The target is large ribosomal subunit protein uL23 from the PVC group.

Target sequence: MKKDPYKVIENIVLTEKVVRMSERENKYVFRVHPRANKHDIKRAVEEIFGVTVLAVNTMRRKGKPKRERMINYGRTAAWKRAIVTLKEGEKIEIA

Starting antibody Fv, numbered sequentially along each chain: VH: EVKLEESGGGLVQPGGSMKLSCVASGFDSGISAINWVRQSPEKGLDWVAEIIFSEDIEVTHYAESVKGRFTISRDDSKNSVYLQMNNLRPEDTGIYYCTPHPSYFEYWGQGTLVTVSA VL: DVVMTQTPLSLPVSLGDQASISCRSSQSLVYSDGYTYLHWFLQKPGQSPKLLIYKVSNRASGVPERFSGSGSGTDFTLKISRVEAEDLGVYFCSQRYRNSWTFGGGTKLEIK

Co-folded model of the target and the binder:
Amino acid sequence: MKKDPYKVIENIVLTEKVVRMSERENKYVFRVHPRANKHDIKRAVEEIFGVTVLAVNTMRRKGKPKRERMINYGRTAAWKRAIVTLKEGEKIEIA
Amino acid sequence: EVKLEESGGGLVQPGGSMKLSCVASGFDSGISAINWVRQSPEKGLDWVAEIIFSEDIEVTHYAESVKGRFTISRDDSKNSVYLQMNNLRPEDTGIYYCTPHPSYFEYWGQGTLVTVSA
Amino acid sequence: DVVMTQTPLSLPVSLGDQASISCRSSQSLVYSDGYTYLHWFLQKPGQSPKLLIYKVSNRASGVPERFSGSGSGTDFTLKISRVEAEDLGVYFCSQRYRNSWTFGGGTKLEIK
């Protein structure tokens, strides 16, 4: 798997629950490459955003079912979610 | 294939303002970055600013020498990144390049000349 | 900030010579991820800089095998085994870690 930070971090997750975690616990949730390990993710977040990562927790997410007229045509690609905890006083300002 | 083209340079008096543009295309989906780097005979290559972006992310960083005077921004609809330069000083003179994120330094634009002179 | 110091500032050579350019950083470039983000660029006359070597020793696409990079810690070297006319120009080293991107002062490779 390539170790390019910009290929490890695919995007941020911005659900209501995630926004609360960012505001209260300095935790951020990212969609990451399925084969990225915790070290890859820590390095990528630190390199891209210029922050200090204290912890990374990951979970694998299977893709969503694809549907048309209530017929299941398989699933979207699998992905991995990473919850990243930053050093106190540091944050990622999301637009 | 990533393509970058700078424009907007020219002659400006000290204290003046100028806006540079970088038209950038060919980025993969996901997170991308554009940097401005300038070059002068006296200072060599000097990093200026970075914008990191995706559909949901926009994060900016600035060299200390330009904080408060320069603003980097993006217009996704035009595939463009801008550098708004205010309160220009003679030491800001140089050729300004835009370039993608550091992992892919091979894609530099051709540069646009900014001259700050009385 | 990480200061990058290049020597020599000017390197006159004859075609076919071996050339060696040094880059020294003000602090170690060994980071916890095990990578060293030391890169080399060539700027030919009238052109923008072009990546030559990334992460110390990896040649960019299309770069001839006569170019090699080496080093660790604070001391890094770019070598050209047989200089050709197309190699003339100014060579820069740089380092990039997080939001710190700094460049050496350059080494001009020119004909004697």
């Amino acid at each position: 798997m390539k170790k390019d930070p910009y290929k490890v971090i695919e995007n941020i997750v911005l659900t209501e629950k995630v926004v609360r975690m960012s505001e209260r616990e300095n935790k951020y949730v990212f969609r990451v490459h399925p084969r990225a390990n915790k070290h890859d993710i820590k390095r990528a977040v630190e390199e891209i955003f210029g922050v200090t990562v204290l912890a990374v927790n990951t979970m694998r997410r299977k893709g969503k079912p694809k549907r048309e007229r209530m017929i299941n045509y398989g699933r979207t690609a699998a992905w991995k979610r990473a919850i990243v905890t930053l050093k106190e006083g540091e944050k990622i300002e999301i637009a | 294939e990533v393509k970058l083209e700078e424009s907007g340079g020219g002659l400006v008096q000290p204290g003046g303002s100028m806006k540079l543009s970088c038209v950038a295309s060919g980025f993969d989906s996901g997170i991308s970055a554009i940097n401005w780097v300038r070059q002068s005979p006296e200072k060599g290559l000097d990093w200026v600013a970075e914008i990191i972006f995706s559909e949901d992310i926009e994060v900016t960083h600035y060299a200390e020498s330009v904080k408060g005077r320069f603003t980097i921004s993006r217009d996704d609809s035009k595939n463009s990144v801008y550098l708004q330069m205010n309160n220009l000083r003679p030491e800001d003179t140089g050729i300004y390049y835009c370039t993608p994120h550091p992992s892919y330094f091979e894609y530099w634009g051709q540069g646009t000349l900014v001259t700050v002179s009385a | 900030d990480v200061v990058m110091t290049q020597t020599p500032l000017s390197l006159p050579v004859s075609l076919g010579d071996q050339a060696s350019i040094s880059c020294r950083s003000s602090q170690s470039l060994v980071y916890s991820d095990g990578y060293t983000y030391l890169h080399w660029f060539l700027q030919k006359p009238g052109q923008s800089p072009k990546l030559l070597i990334y992460k110390v020793s990896n040649r960019a696409s299309g770069v001839p095998e006569r170019f090699s990079g080496s080093g660790s810690g604070t001391d890094f070297t770019l070598k050209i085994s047989r200089v050709e006319a197309e190699d003339l120009g100014v060579y820069f080293c740089s380092q990039r870690y997080r939001n710190s991107w700094t460049f050496g002062g350059g080494t001009k490779l020119e004909i004697k």

All structures and outcomes here come from comparing computationally predicted interfaces, not from measurement.

## Round 1: heavy-chain 56 and 104

Mutating heavy-chain aspartate 56 to serine and tyrosine 104 to phenylalanine leaves predicted binding about unchanged. In CDR-H2, Ser56 still touches target Leu14 but loses the hydrogen bond to Asn11, suggesting that bond is dispensable. In CDR-H3, Phe104 rests against target Asp4, which the tyrosine only grazes. The starting design remains the parent.

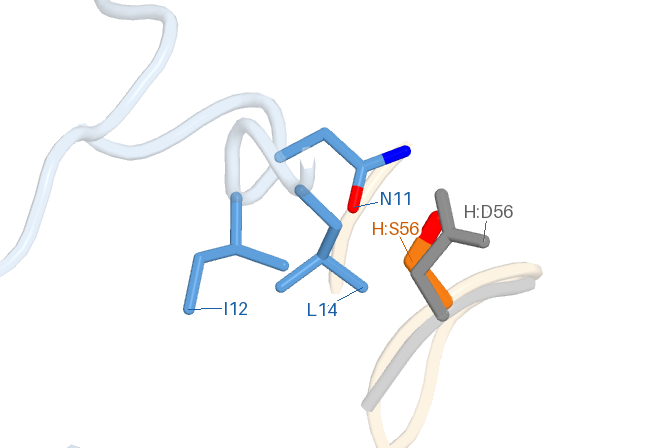
Heavy-chain aspartate 56 to serine, with the old side chain gray, the new one orange, and target Asn11, Ile12 and Leu14 blue. These views use one predicted model apiece and draw its polar contacts as dashes; the text goes by what most predictions agree on, which may be fewer bonds.

## Round 2: heavy-chain 28, light-chain 37

Given heavy-chain aspartate 28 to tyrosine and light-chain tyrosine 37 to leucine, the variant is expected to bind better than the parent. Position 28 in CDR-H1 gives up a salt bridge to target Lys7, while Leu37 in CDR-L1 keeps the contact with target Glu47. Light-chain Ser32 and Asp33 now reach target Lys42, perhaps because the smaller leucine lets their loop settle differently. Both mutations are carried forward.

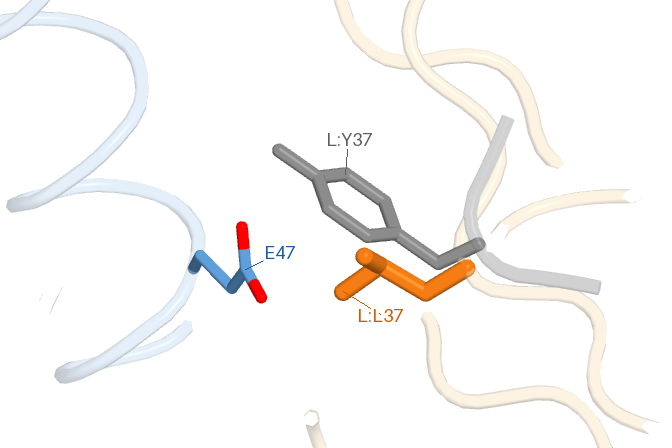
Light-chain tyrosine 37 to leucine beside target Glu47, with the old binder overlaid on the new pose.

## Round 3: heavy-chain 52 and 58

With heavy-chain isoleucine 52 to glycine and glutamate 58 to histidine, predicted affinity falls sharply. The variant cannot be placed reliably on the target. In the parent's CDR-H2, Ile52 covers target Ile48 and Phe49, and Glu58 makes a backbone hydrogen bond with target Ala95. Glycine plausibly leaves that hydrophobic patch uncovered, though the histidine may also matter. Neither mutation is kept.

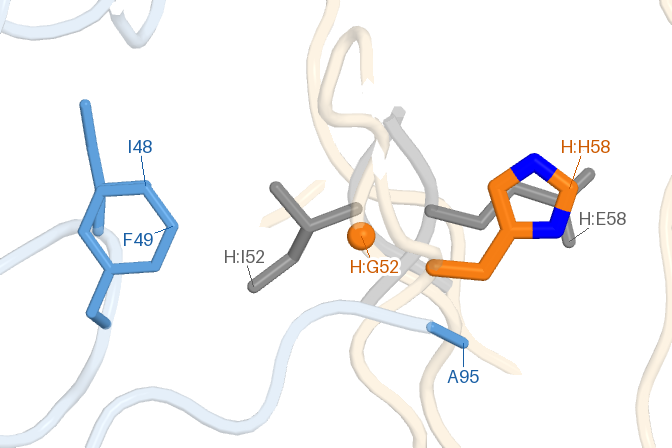
Heavy-chain isoleucine 52 to glycine and glutamate 58 to histidine, overlaid on the parent's pose near target Ile48, Phe49 and Ala95.

## Round 4: heavy-chain 31 and 54

Changing heavy-chain isoleucine 31 to histidine and serine 54 to glycine greatly weakens predicted binding. Again, no trustworthy arrangement of the complex emerges. The parent's Ile31, in CDR-H1, lies against target Tyr6, Ile9 and Asn11, and its Ser54, in CDR-H2, hydrogen-bonds to that same asparagine. Added polarity at a largely hydrophobic contact, or a looser CDR-H2, could be responsible. The parent stays.

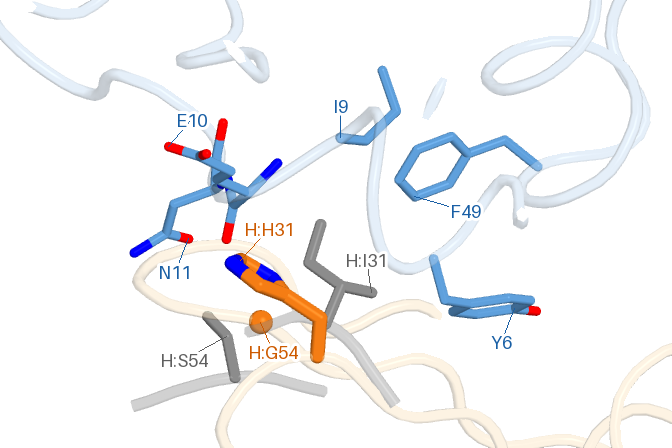
Heavy-chain isoleucine 31 to histidine and serine 54 to glycine, overlaid on the parent's pose near target Tyr6, Ile9 and Asn11.

## Round 5: heavy-chain 101, light-chain 37

Given heavy-chain histidine 101 to glycine and light-chain leucine 37 to tyrosine, binding is expected to fall short of the parent's. His101 in CDR-H3 leans on target Tyr6, which glycine hardly reaches. Tyr37 touches target Glu47 as leucine does, but the antibody shifts, losing contacts with target Lys42 and Ala95. Either the missing ring or the restored bulk could be the cause, and both mutations are dropped.

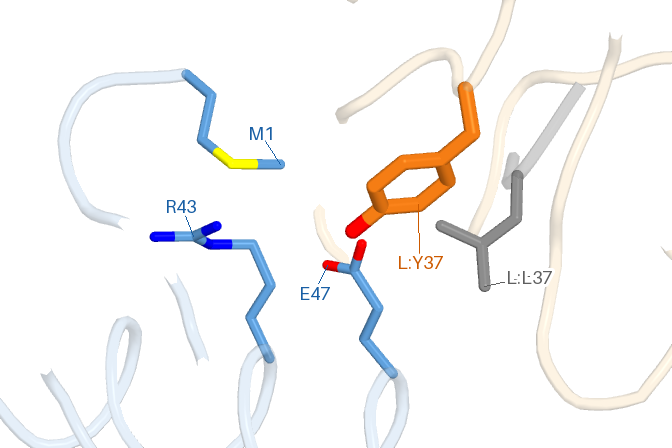
Light-chain leucine 37 to tyrosine near target Arg43 and Glu47.

## Round 6: heavy-chain 103, light-chain 37

With heavy-chain serine 103 to histidine and light-chain leucine 37 to tyrosine, modelled affinity goes down. Ser103 in CDR-H3 hydrogen-bonds to target Glu47, whereas histidine only brushes target Asp4. Tyr37 keeps the Glu47 contact, yet hydrogen bonds to target Lys42 and Ala95 vanish again, casting suspicion on the tyrosine shared with round 5. The parent is retained.

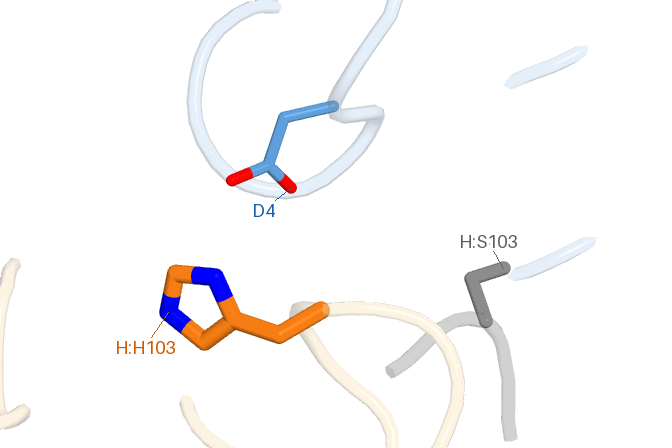
Heavy-chain serine 103 to histidine near target Asp4, with the old binder overlaid on the new pose.

## Round 7: heavy-chain 58, light-chain 35

Mutating heavy-chain glutamate 58 to aspartate and light-chain tyrosine 35 to asparagine strengthens predicted binding. Asp58 preserves the backbone bond to target Ala95. In CDR-L1, Asn35 keeps the contact with target Arg43 and adds hydrogen bonds to Glu46 and Glu47, natural acceptors for an amide. Heavy-chain Val59 also gains contact with target Phe49 and Ile92, so either loop may supply the benefit. This variant becomes the parent.

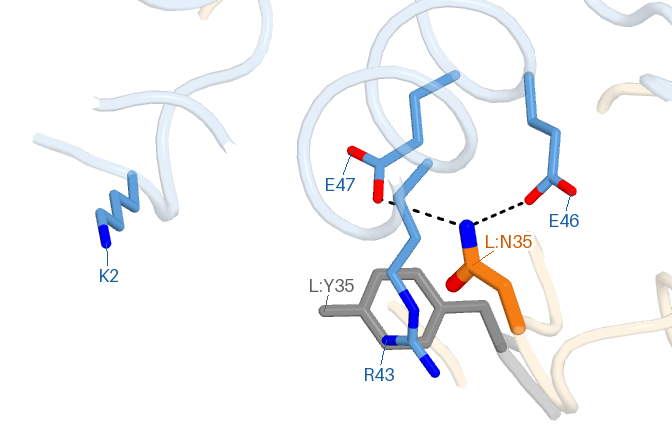
Light-chain tyrosine 35 to asparagine among target Arg43, Glu46 and Glu47.

## Round 8: heavy-chain 31 and 59

Given heavy-chain isoleucine 31 to tyrosine and valine 59 to threonine, the variant is expected to bind less well than the parent. Tyr31 spreads onto target Glu10, Asn11 and Ile48 but leaves Ile12. In CDR-H2, Val59 nestles among target Phe49, Ile92 and Ile94, which threonine only skims. Threonine has nearly valine's shape, so its hydroxyl may be ill suited to this nonpolar patch. Neither mutation is kept.

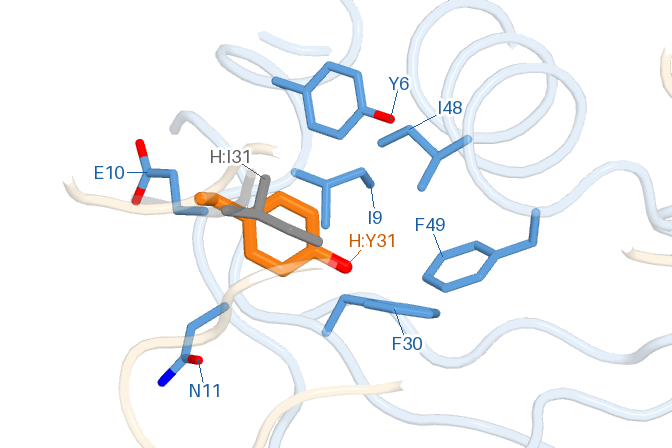
Heavy-chain isoleucine 31 to tyrosine among target Tyr6, Ile9, Glu10, Asn11 and Ile48.

## Round 9: heavy-chain 104, light-chain 98

With heavy-chain tyrosine 104 to glutamate and light-chain arginine 98 to proline, computed affinity drops steeply. Position 104 loses its hydrogen bond to target Glu47, which may repel the new carboxylate. In CDR-L3, Arg98 has a backbone hydrogen bond with target Gly50 that proline, rigid and lacking an amide hydrogen, does not keep. The parent stays.

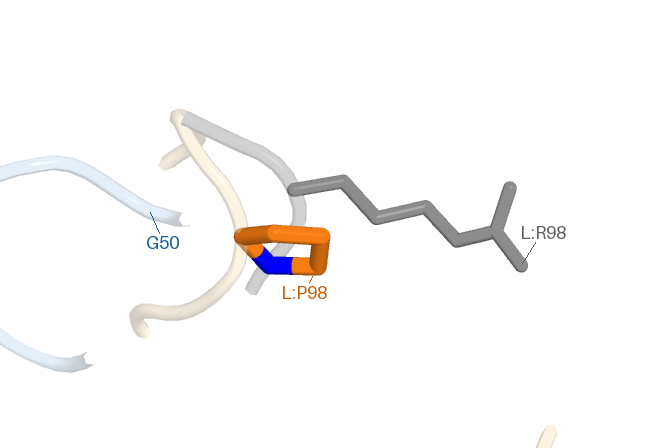
Light-chain arginine 98 to proline beside target Gly50, with the old binder overlaid on the new pose.

## Round 10: light-chain 35 and 37

Reverting light-chain asparagine 35 to tyrosine and leucine 37 to tyrosine weakens predicted binding. Tyr35 hydrogen-bonds to target Arg43 instead of Glu46 and Glu47. Tyr37 still touches target Glu47, but the pose moves and heavy-chain Tyr104 loses its bond to that glutamate. With only CDR-L1 mutated, this supports the smaller pair of side chains without separating their effects. The parent keeps both Asn35 and Leu37.

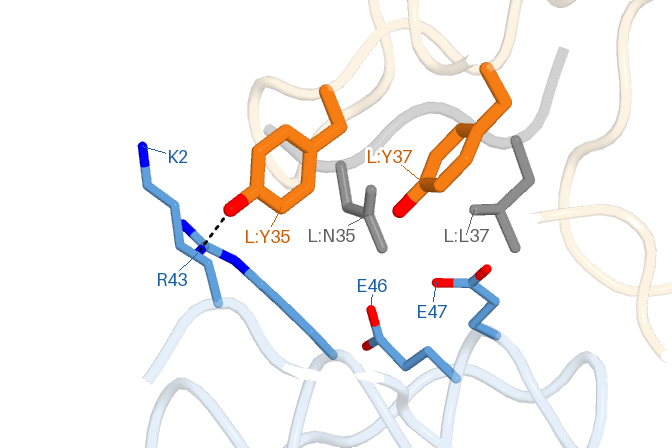
Light-chain asparagine 35 to tyrosine and leucine 37 to tyrosine near target Arg43, Glu46 and Glu47.

## Round 11: heavy-chain 56 and 102

Given heavy-chain aspartate 56 to asparagine and proline 102 to glutamate, the variant is expected to surpass the parent in binding. Local contacts do not explain this: position 56 has no lasting target contact either way, and position 102 in CDR-H3 stays against target Tyr6. Elsewhere, light-chain Arg98 gains a salt bridge to target Glu90, while some other contacts lapse. Both mutations pass into the new parent.

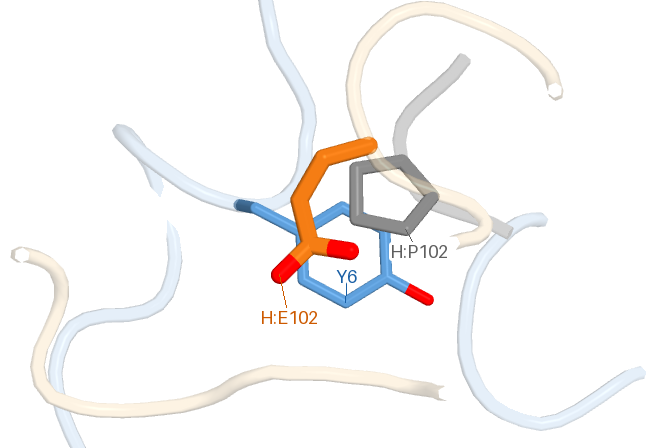
Heavy-chain proline 102 to glutamate beside target Tyr6.

## Round 12: heavy-chain 32, light-chain 99

With heavy-chain serine 32 to aspartate and light-chain asparagine 99 to threonine, predicted affinity declines. Position 32 in CDR-H1 only grazes target Tyr6 in either form. Asn99 in CDR-L3 hydrogen-bonds to the backbone of target Phe49 and sits against Gly50, whereas threonine, perhaps too short, scarcely reaches them. Both mutations are dropped.

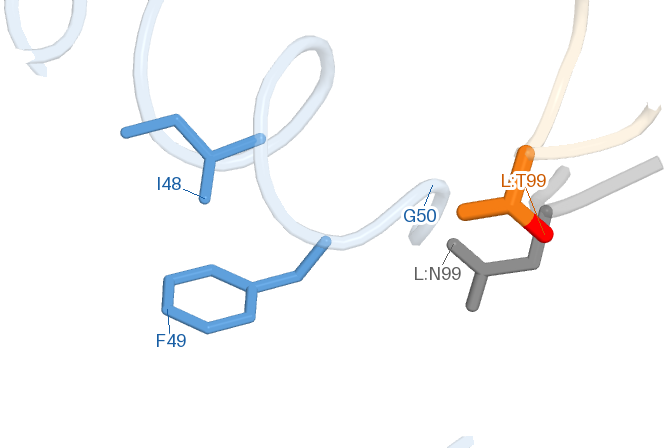
Light-chain asparagine 99 to threonine near target Ile48, Phe49 and Gly50.

## Round 13: heavy-chain 59, light-chain 99

Changing heavy-chain valine 59 to tyrosine and light-chain asparagine 99 to methionine leaves modelled binding roughly where it is. Tyr59 holds on to target Phe49 but trades Ile92 and Ile94 for Glu93. Met99 lacks asparagine's hydrogen bond but lies along target Phe49 and Gly50, so nonpolar contact may offset the losses. The parent is retained.

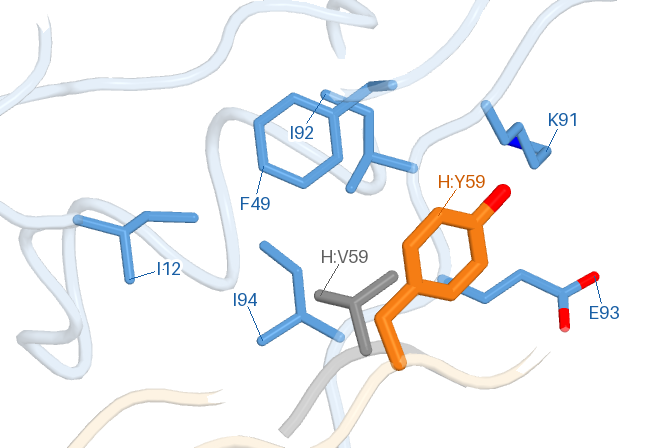
Heavy-chain valine 59 to tyrosine near target Phe49, Ile92, Glu93 and Ile94.

## Round 14: heavy-chain 54 and 59

Given heavy-chain serine 54 to leucine and valine 59 to serine, the variant is expected to trail the parent in binding. Leu54 exchanges the hydrogen bond to target Asn11 for contact with Ile12 and Phe49. Ser59 leaves valine's hydrophobic patch and bonds to the backbone of target Glu93. As in round 8, a hydroxyl seems a poor replacement there, though leucine may share the blame. Neither mutation is kept.

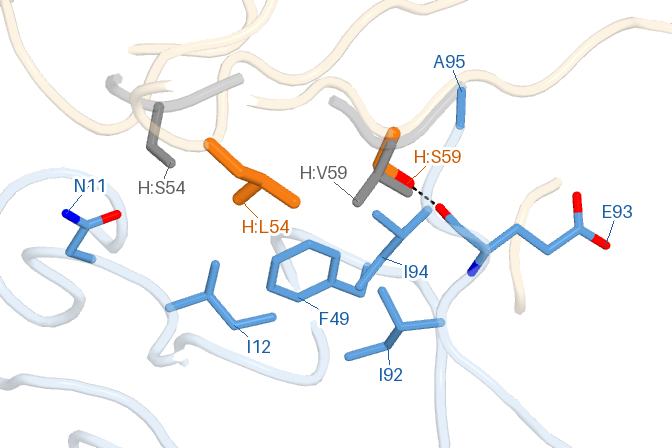
Heavy-chain valine 59 to serine and serine 54 to leucine near target Asn11, Ile12, Phe49 and Glu93.

## Round 15: heavy-chain 30, light-chain 33

With heavy-chain glycine 30 to arginine and light-chain aspartate 33 to threonine, computed affinity goes down. Gly30 in CDR-H1 brushes target Glu10 and Asn11, while arginine finds no stable partner. Thr33 in CDR-L1 gains a hydrogen bond to target Glu46 but forfeits the salt bridge to Arg43, and the antibody shifts. The lost charge pair or glycine's flexibility may outweigh the added contacts. The parent stays.

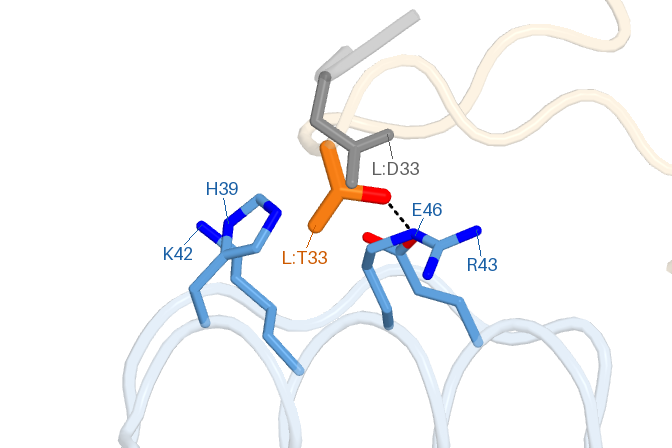
Light-chain aspartate 33 to threonine among target His39, Lys42, Arg43 and Glu46.

## Round 16: heavy-chain 29, light-chain 98

Mutating heavy-chain serine 29 to leucine and light-chain arginine 98 to histidine weakens predicted binding. Position 29 in CDR-H1 loses only a faint contact with target Tyr6. Arg98 hydrogen-bonds to target Thr52 and forms a salt bridge with Glu90. Histidine, shorter and mostly neutral, does neither, which is the likelier explanation. Both mutations are dropped.

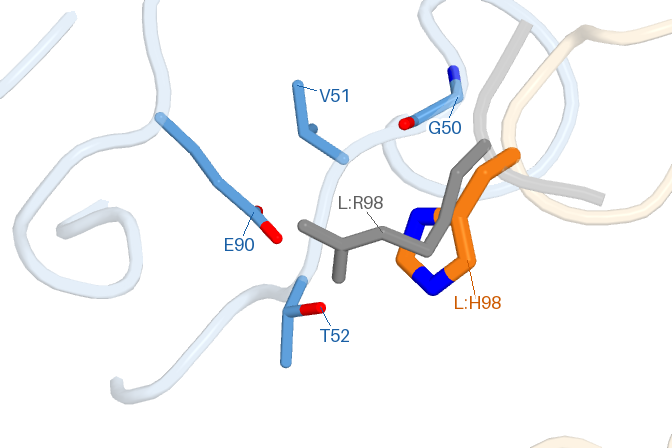
Light-chain arginine 98 to histidine near target Gly50, Val51, Thr52 and Glu90.

## Round 17: heavy-chain 59, light-chain 35

Given heavy-chain valine 59 to lysine and light-chain asparagine 35 to lysine, binding is expected to fall far short of the parent's. The variant's placement is too uncertain to show contacts. Judging from the parent, Lys59 would bring a charge among target Phe49, Ile92 and Ile94, and Lys35, though near target Glu47, could be repelled by Arg43. Neither mutation is kept.

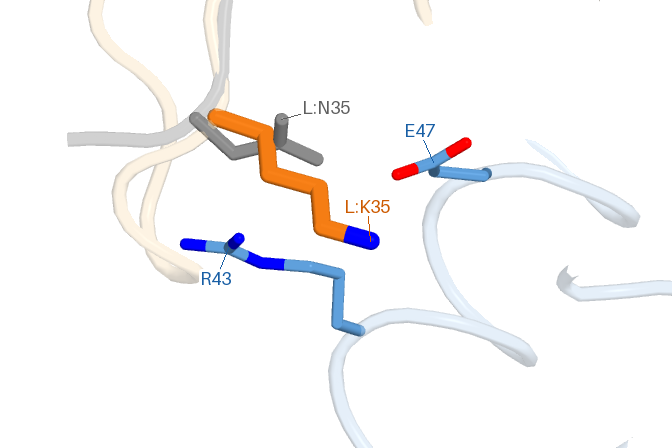
Light-chain asparagine 35 to lysine, overlaid on the parent's pose near target Arg43 and Glu47.

## Final design

The best design is the round 11 variant, predicted to bind far better than the start, with moderate confidence in its modelled interface. Its new residues are heavy-chain Tyr28, Asn56, Asp58 and Glu102, and light-chain Asn35 and Leu37.

Final sequence: VH: EVKLEESGGGLVQPGGSMKLSCVASGFYSGISAINWVRQSPEKGLDWVAEIIFSENIDVTHYAESVKGRFTISRDDSKNSVYLQMNNLRPEDTGIYYCTPHESYFEYWGQGTLVTVSA VL: DVVMTQTPLSLPVSLGDQASISCRSSQSLVYSDGNTLLHWFLQKPGQSPKLLIYKVSNRASGVPERFSGSGSGTDFTLKISRVEAEDLGVYFCSQRYRNSWTFGGGTKLEIK

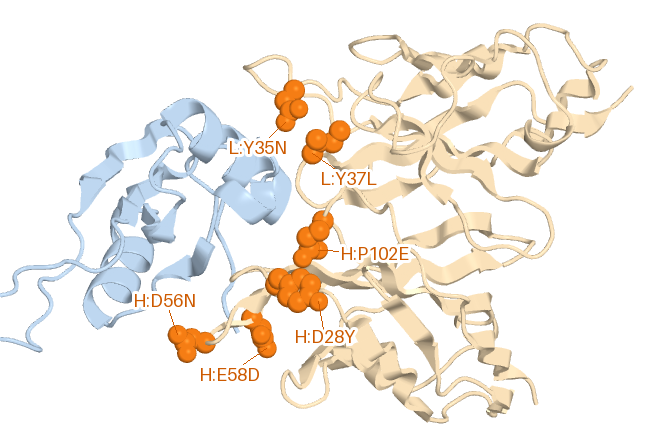
The final complex, with the target pale blue, the antibody pale orange and the side chains that differ from the start as orange spheres.

## What the predictions favor

Because mutations come in pairs, single-position preferences are inferences. On the heavy-chain side, the predictions favor nonpolar residues (Ile31, Ile52, Ile57 and Val59) over the target's hydrophobic surface of Ile9, Ile12, Ile48, Phe49, Ile92 and Ile94. Around it, heavy-chain Ser54, His101 and Tyr104 offer hydrogen bonds to target Asn11, Tyr6 and Glu47 respectively, and the backbone of heavy-chain 58 pairs with target Ala95.

On the light-chain side, they favor compact residues along the target's charged helix: Asp33 opposite target Arg43, and Asn35 and Leu37 at target Glu47. Light-chain Arg98 supplies the length and charge to reach target Thr52 and Glu90, and light-chain 99 needs to reach target Phe49 and Gly50, as asparagine and methionine do.

They disfavor polar or charged residues at heavy-chain 59, rings at heavy-chain 31, glycine in place of contacting side chains, an acid at heavy-chain 104, tyrosines at light-chain 35 and 37, and proline or histidine at light-chain 98.